Nanobody design against a Roseovarius DUF6916 protein

The target is a DUF6916 domain-containing protein from Roseovarius, possibly a single domain of it: MKLTAALFEPHVGEDIIVHLDDGTPFPLKLENVNRATGPTAQGPDTDAADCTVFSLGLAGPPQPVIKALTYPMTLPGHDPIHLFISPHAQDDDATYYNIAVT

The starting nanobody, numbered sequentially rather than by an antibody scheme: QVQLQESGGGLVQAGGSLRLSCAASGSTYRILDMGWYRQAPGKEREFVAGILFDGDTEYADSVKGRFTISRDNAKNTVYLQMNSLKPEDTAVYYCAVPGPSTSPNPFEDVDNIDYWGQGTQVTVSS

Co-folded model of the target and the binder:
Amino acid sequence: MKLTAALFEPHVGEDIIVHLDDGTPFPLKLENVNRATGPTAQGPDTDAADCTVFSLGLAGPPQPVIKALTYPMTLPGHDPIHLFISPHAQDDDATYYNIAVT
Amino acid sequence: QVQLQESGGGLVQAGGSLRLSCAASGSTYRILDMGWYRQAPGKEREFVAGILFDGDTEYADSVKGRFTISRDNAKNTVYLQMNSLKPEDTAVYYCAVPGPSTSPNPFEDVDNIDYWGQGTQVTVSS
Repeated sequence: MKLTAALFEPHVGEDIIVHLDDGTPFPLKLENVNRATGPTAQGPDTDAADCTVFSLGLAGPPQPVIKALTYPMTLPGHDPIHLFISPHAQDDDATYYNIAVT
Repeated sequence: QVQLQESGGGLVQAGGSLRLSCAASGSTYRILDMGWYRQAPGKEREFVAGILFDGDTEYADSVKGRFTISRDNAKNTVYLQMNSLKPEDTAVYYCAVPGPSTSPNPFEDVDNIDYWGQGTQVTVSS
């Protein structure tokens, strides 16, 4: 299945479960979905339900910080998917992660 | 909105040293990936050094062993210590914060940089 921004947008505010290497479920809250808007994002994918170039912002606990890797992830009601995720910012309350989908 | 402010550029003789600083402001977050690019006259902007979320560092081959990137998280500031400077290091140096990446090295694609500083001139005379 081709991943689209519209797949994730209804789940903003809900958890996506990252399955760590040892099988541990690691919940991250989906905070935002950002559709690509730059020159390379022109075309039907940027304006439609099937936008395939986008990023996700997620938040987890301040510790532990998970490594920048590709993990199996579970979105409620969907088969597991594999996405690269990386931490990019941190405060006293949370570590913030990005997923880029291209 | 993140703003990047560079300082520490200048004129130095070959073999000398400079220390660049880049402070990130306009955010209460600690930015975990920050780095430096440079652009010499008539050349493309190129990666110099980056520091990642876990403290790991990346360097362009041309500066490895001479340049050291470091970070002060309390000040949301990165530093580039430049030693053994050569005339070919002459360039405008830009602080950079990458956007979301599909790879472990977010500095691989210069087009993936979300925020740039204004640039600071480094000139190395022979």

All structures and binding effects described here are computed, not measured.

The first candidate carries Ser101→Thr in the binder's CDR3, and predicted affinity falls. Serine grazes the target's Phe84 and Ala100, whereas threonine brushes only Ala100, and binder Phe53 loses touch with target Ala68. The branched side chain may fit this spot poorly. The starting design remains the baseline, the best design so far and the one that receives the next edit.

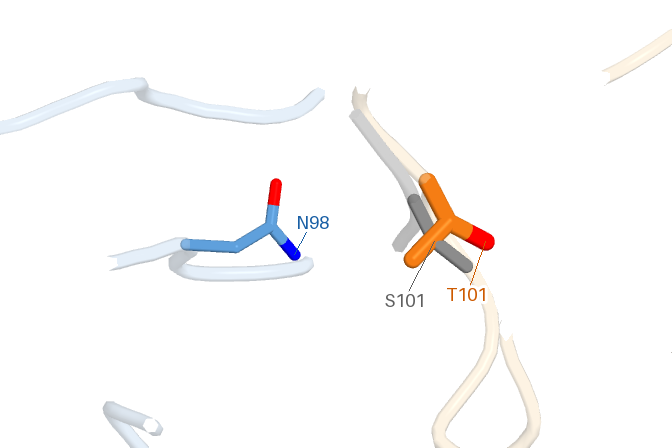
Ser101→Thr near target Asn98, with the old binder laid onto the new pose, the old side chain gray, the new one orange and target residues blue. Here and below, any dashes link polar atoms that lie close in one sampled model; the description keeps to bonds found in a majority of the models.

With Ser103→Gly, also in CDR3, computed binding goes down sharply. The serine only skims target Phe84, yet the glycine version has no reliable pose. So light a contact does not explain the drop; glycine may leave the loop too flexible.

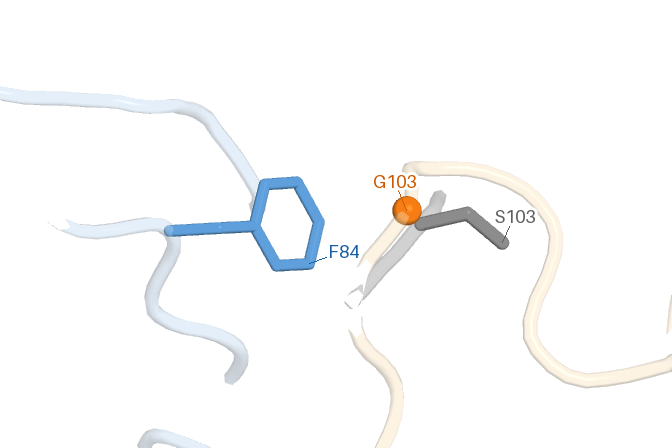
Ser103→Gly near target Phe84.

Pro100→Phe in CDR3 is strongly disfavored by the calculation. Proline rests against the target's Ser55, Asn98 and Ala100, and with phenylalanine the binder cannot be placed with confidence. A large ring may not fit the way the loop sits in this baseline.

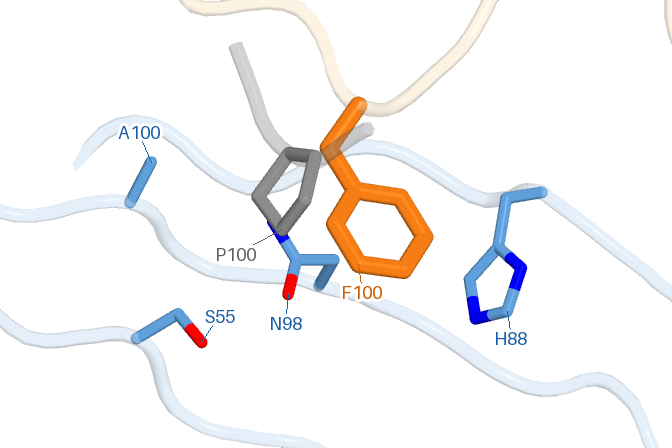
Pro100→Phe among target Ser55, His88, Asn98 and Ala100.

Thr102→Ile in CDR3 scores below the baseline in the prediction. Threonine lies against target Ala100, while isoleucine only grazes that residue and the target's own Thr102. Binder Leu32 also loses its contacts with target Pro87 and His88, including a backbone hydrogen bond, although binder Asp33 and Phe53 now reach His88.

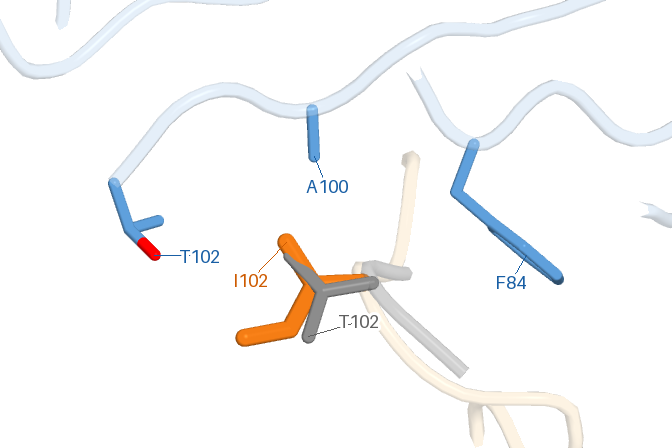
Binder Thr102→Ile near target Phe84, Ala100 and Thr102.

Predicted affinity rises with Pro104→Arg in CDR3. Both residues lean on target Phe84, but the pose shifts. In CDR1, the backbone hydrogen bond to target His88 passes from Leu32 to Asp33, Leu32 leaves Pro87 and His88, and Ile31 gains contact and a backbone hydrogen bond with target Gln90. Arginine's long, flat-tipped side chain suits an aromatic neighbor, and the benefit may also come from this new alignment of CDR1 along the target strand. Arg104 enters the baseline.

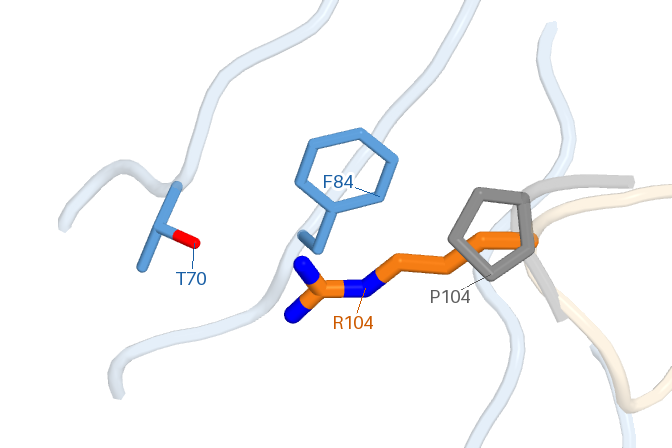
Pro104→Arg near target Thr70 and Phe84, with the old binder laid onto the new pose.

Arg104→Ser sends computed binding far down. Serine makes only glancing contact with target Ala68 and Phe84, and the pose moves again, returning binder Pro100 to its original partners. CDR1 loses the Tyr29 contact with target Tyr96, the Arg30 salt bridge with target Asp92 and the Ile31 side of the packing around target Gln90. A substantial contact with Phe84 seems to help hold the whole binder in place.

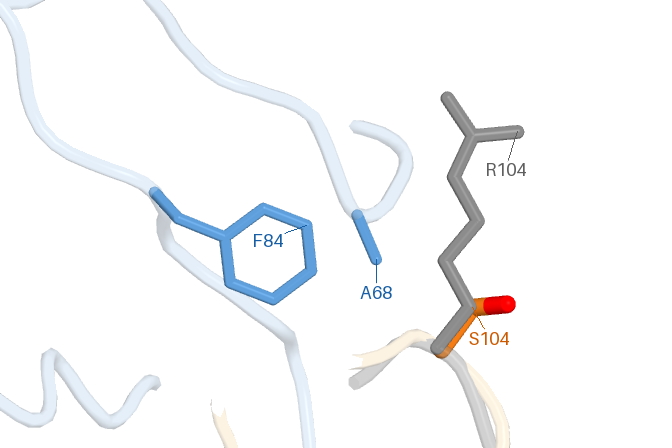
Arg104→Ser near target Ala68 and Phe84, with the old binder laid onto the new pose.

Pro100→Tyr is favored by the calculation. In the current pose proline contacts just Asn34 on the target, while tyrosine spreads across Asn32, Asn34, Gly57, His88 and Asn98. Binder Arg30 also gains a hydrogen bond to target Gln90. A ring with a polar tip plausibly suits this broad, largely polar patch. Phenylalanine was tried here before Arg104 shifted the pose, so the two results differ in context as well as chemistry. Tyr100 is carried forward.

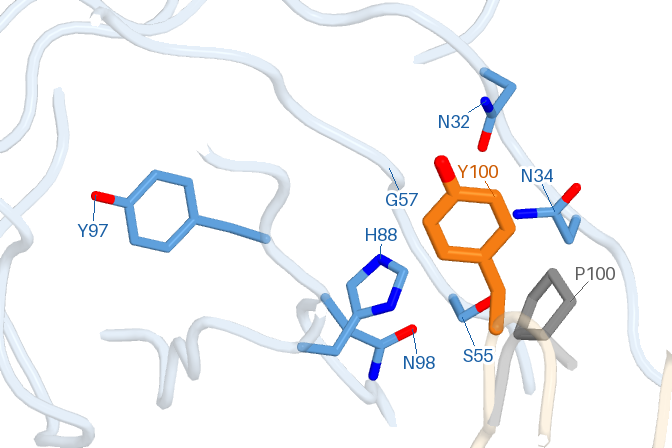
Pro100→Tyr among target Asn32, Asn34, Gly57, His88 and Asn98.

For Phe53→Gly in CDR2, predicted affinity falls steeply. The ring covers the target's Val65 and the stretch from Pro87 to Gln90, whereas glycine hardly reaches Pro87. CDR1 slips back toward its earlier alignment: Leu32 regains Pro87 and His88, Ile31 loses Gln90, and Asp33 no longer rests on His88. Phe53 appears both to bury surface and to brace CDR1.

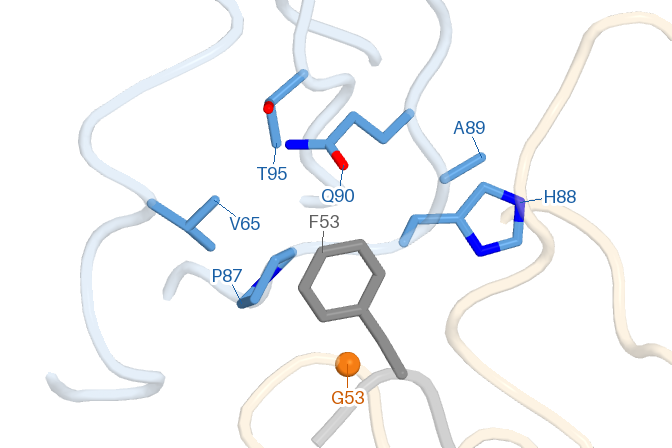
Phe53→Gly near target Val65, Pro87, His88, Ala89 and Gln90.

Computed binding goes down with Tyr100→Phe. Phenylalanine touches the same target residues as tyrosine, so the contacts do not explain the loss. The only chemical difference is the hydroxyl, which may suit the nearby asparagines better than a bare ring edge, though no specific hydrogen bond is evident.

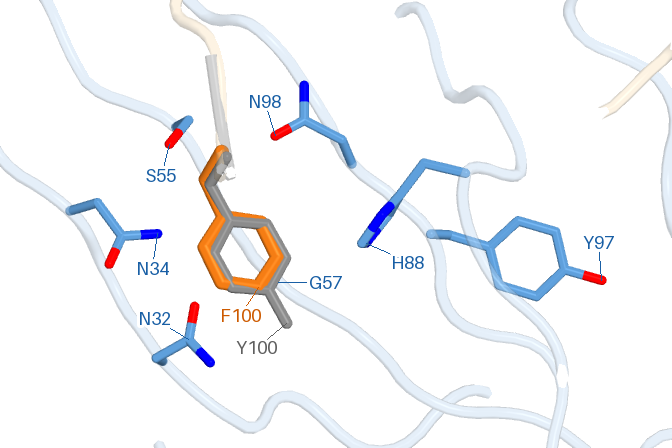
Tyr100→Phe among target Asn32, Asn34, Gly57, His88 and Asn98.

Arg104→Ser, now made with Tyr100 present, scores below the baseline in the calculation. Firm contact with target Phe84 again dwindles to a graze. The penalty is milder than before and the other contacts hold, perhaps because Tyr100 helps steady the pose.

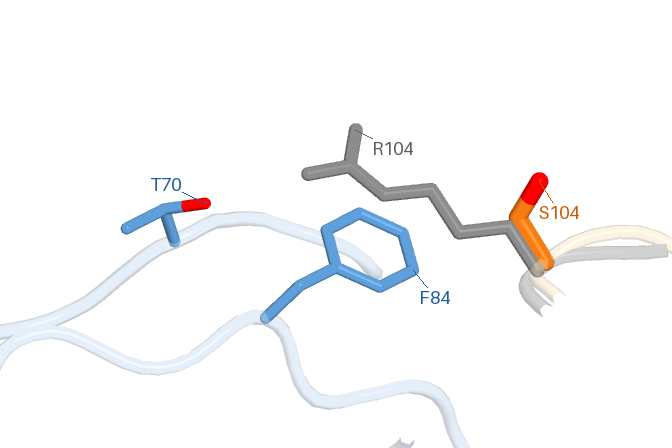
Arg104→Ser near target Thr70 and Phe84.

Asn105→Ser in CDR3 leaves predicted affinity about level. Neither residue has a lasting contact with the target, and the loss of a hydrogen bond from binder Arg30 to target Gln90 carries no clear cost. The baseline keeps Asn105.

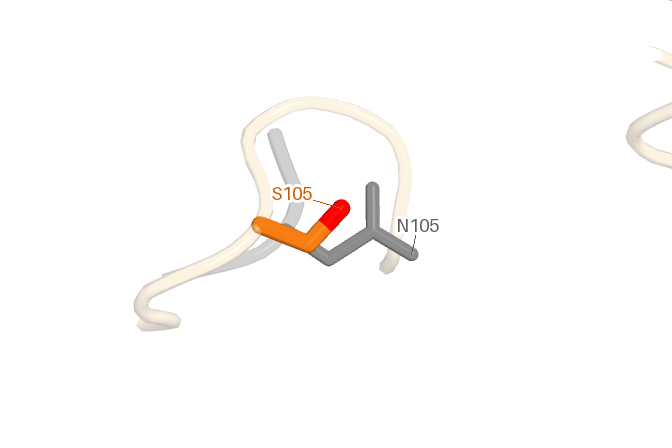
Asn105→Ser, with no target residue close enough to be drawn.

The calculation heavily disfavors Tyr100→Glu. Glutamate hydrogen-bonds to target Asn32 and Asn34, and binder Thr102 picks up target Ala36, but the ring's broad contact, extending to Gly57, His88 and Asn98, is gone. Polar bonds alone apparently cannot replace that coverage, and partly burying a charge may add to the cost.

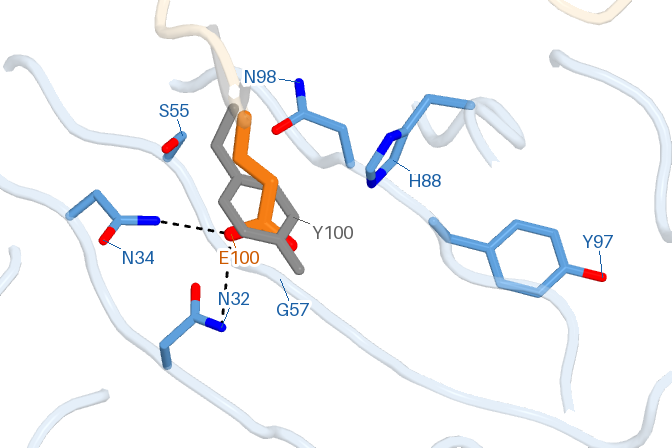
Tyr100→Glu among target Asn32, Asn34, Gly57, His88 and Asn98.

With Leu32→Ala in CDR1, computed binding goes up. Alanine keeps the contact that leucine makes with target Ala89. Binder Tyr29 gains contact with target Gln90, while Ile31 stops packing against Gln90 and Tyr100 loses target Asn34. These exchanges do not clearly explain the gain, but a smaller side chain may let CDR1 settle more comfortably along the strand. Ala32 joins the baseline.

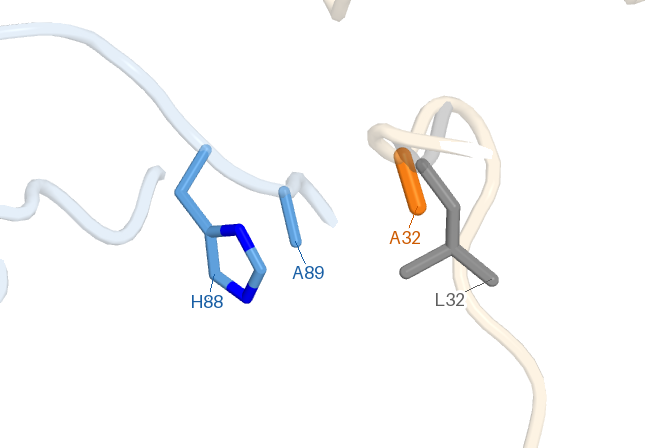
Leu32→Ala beside target His88 and Ala89.

Asp33→Lys in CDR1 makes little difference to predicted affinity. Lysine still touches target His88 but lacks aspartate's backbone hydrogen bond to it. Binder Ile31 regains Gln90, while Tyr29, Ala32 and Phe53 lose contact with target Gln90, Ala89 and His88 respectively. Charge seems to matter little here, and Asp33 stays.

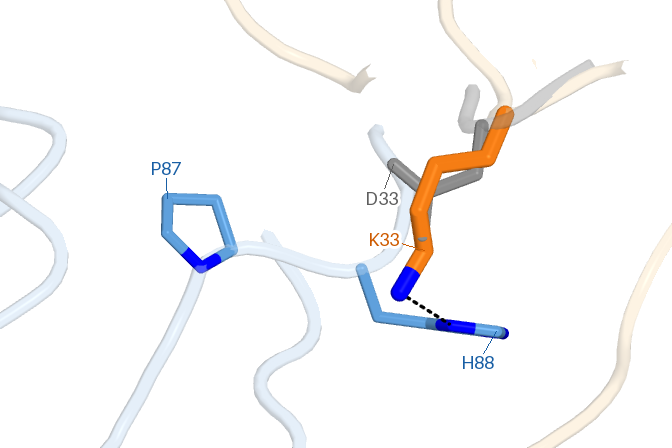
Asp33→Lys beside target Pro87 and His88.

Ser101→Leu scores far below the baseline in the prediction. In this pose serine takes part in a hydrogen bond with target Asn98 that involves the backbone. Leucine loses it and only skims the target's Ser55, Asn98 and Ala100, and binder Tyr29 loses Gln90. Together with the threonine result, this suggests little room for anything bulkier than serine.

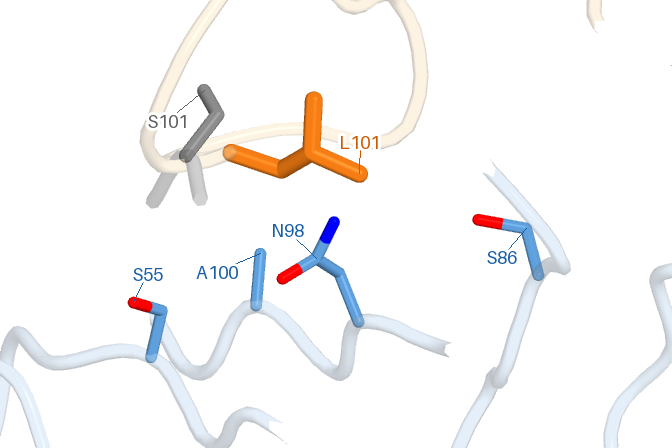
Ser101→Leu near target Ser55, Ser86, Asn98 and Ala100.

Predicted affinity falls with Ile31→Phe in CDR1. The backbone hydrogen bond to target Gln90 survives and the ring adds contact with that residue, but binder Tyr29 loses its own contact there. The ring may simply displace a more useful neighbor.

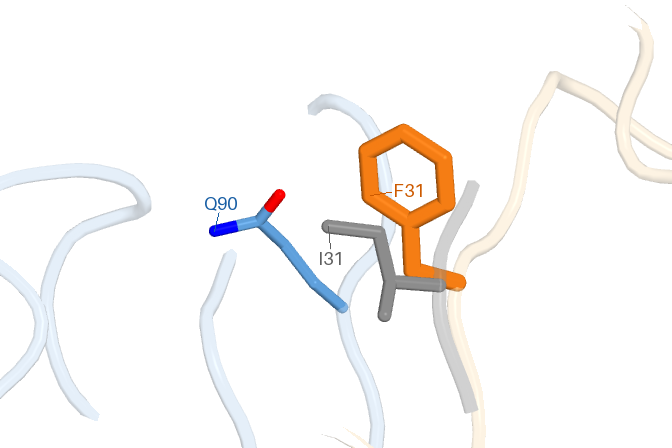
Ile31→Phe beside target Gln90.

Tyr29→Arg, also in CDR1, is disfavored by the calculation. Tyrosine lies against the target's Ala89, Gln90 and Tyr96, and arginine retains only Ala89. A rigid aromatic ring probably covers this patch better than a flexible charged chain.

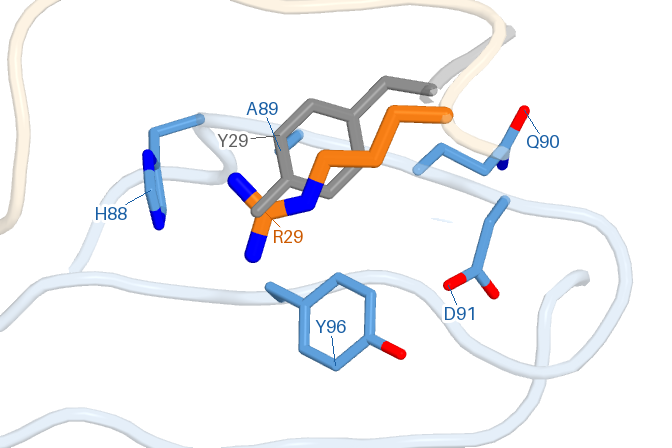
Tyr29→Arg near target Ala89, Gln90, Asp91 and Tyr96.

Computed binding is essentially unchanged by Ser103→Val. Serine brushes target Asn98 and Ala100, valine brushes only Ala100, and binder Thr102 gains target Ala36. Tolerance of valine fits the idea that glycine's earlier effect came from flexibility, although the baselines differ. Ser103 is retained.

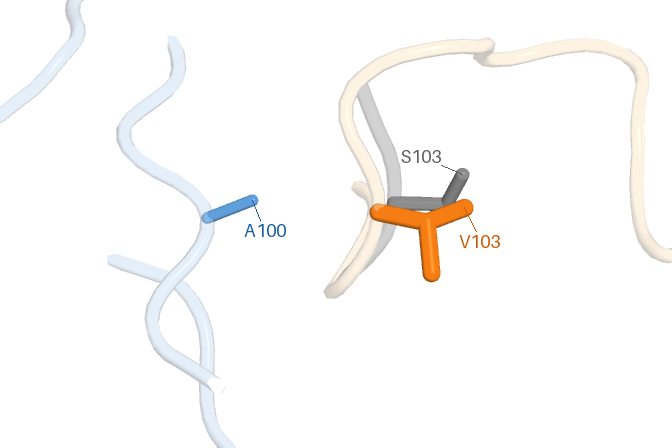
Ser103→Val near target Ala100.

Asp33→Leu scores about even with the baseline in the calculation. Like lysine, leucine keeps touching target His88 without the backbone hydrogen bond, and the same contacts change around it. Acidic, basic and nonpolar side chains thus perform similarly here, and the edit is not kept.

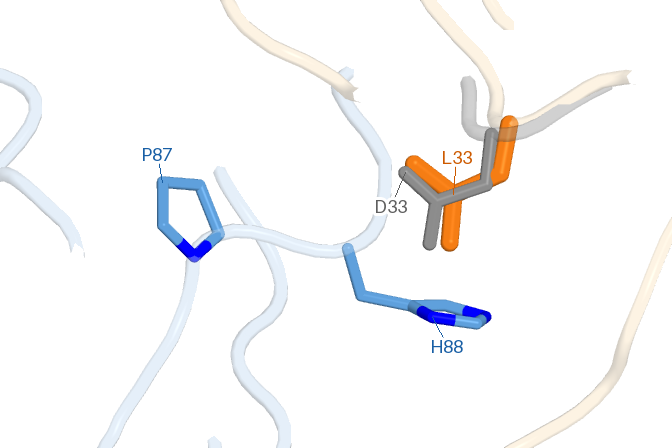
Asp33→Leu beside target Pro87 and His88.

The best design overall combines Pro104→Arg, Pro100→Tyr and Leu32→Ala. Its predicted binding is far above that of the start, and its interface is modelled with confidence.

Its sequence is: QVQLQESGGGLVQAGGSLRLSCAASGSTYRIADMGWYRQAPGKEREFVAGILFDGDTEYADSVKGRFTISRDNAKNTVYLQMNSLKPEDTAVYYCAVPGYSTSRNPFEDVDNIDYWGQGTQVTVSS

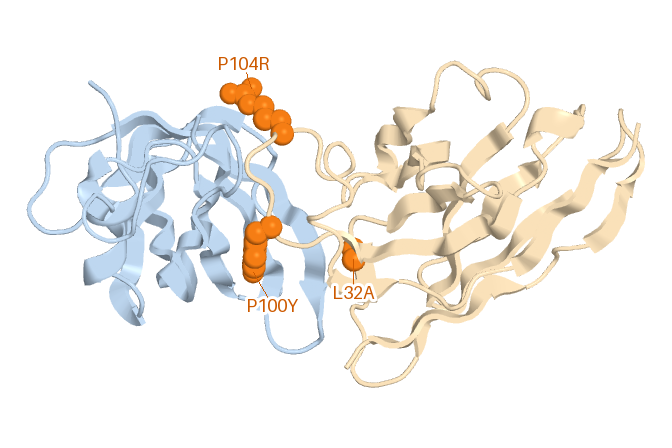
The whole final complex, with the target pale blue, the binder pale orange and the side chains that differ from the start as orange spheres.

On this target, the predictions favor a binder that runs CDR1 along the strand from His88 to Gln90. Binder Arg30 and Ile31 make backbone hydrogen bonds with Gln90, Asp33 makes one with His88, and Arg30 forms a salt bridge with target Asp92. Within that loop, the favored side chains are tyrosine at 29, isoleucine over phenylalanine at 31 and a small residue at 32, while 33 is permissive. In CDR2, Phe53 supplies a large ring to cover target Val65 and Pro87 through Gln90.

In CDR3, the predictions favor tyrosine at 100, with both ring and hydroxyl, once Arg104 is in place against target Phe84. They also favor a small serine at 101 beside target Asn98, and threonine over isoleucine at 102, which ends up against target Val53 and Phe54. Valine at 103 and serine at 105 are tolerated. The changes to avoid, by these calculations, are stripping side chains back at 53, 103 or 104, adding bulk at 101, and trading the tyrosines at 29 or 100 for charged residues.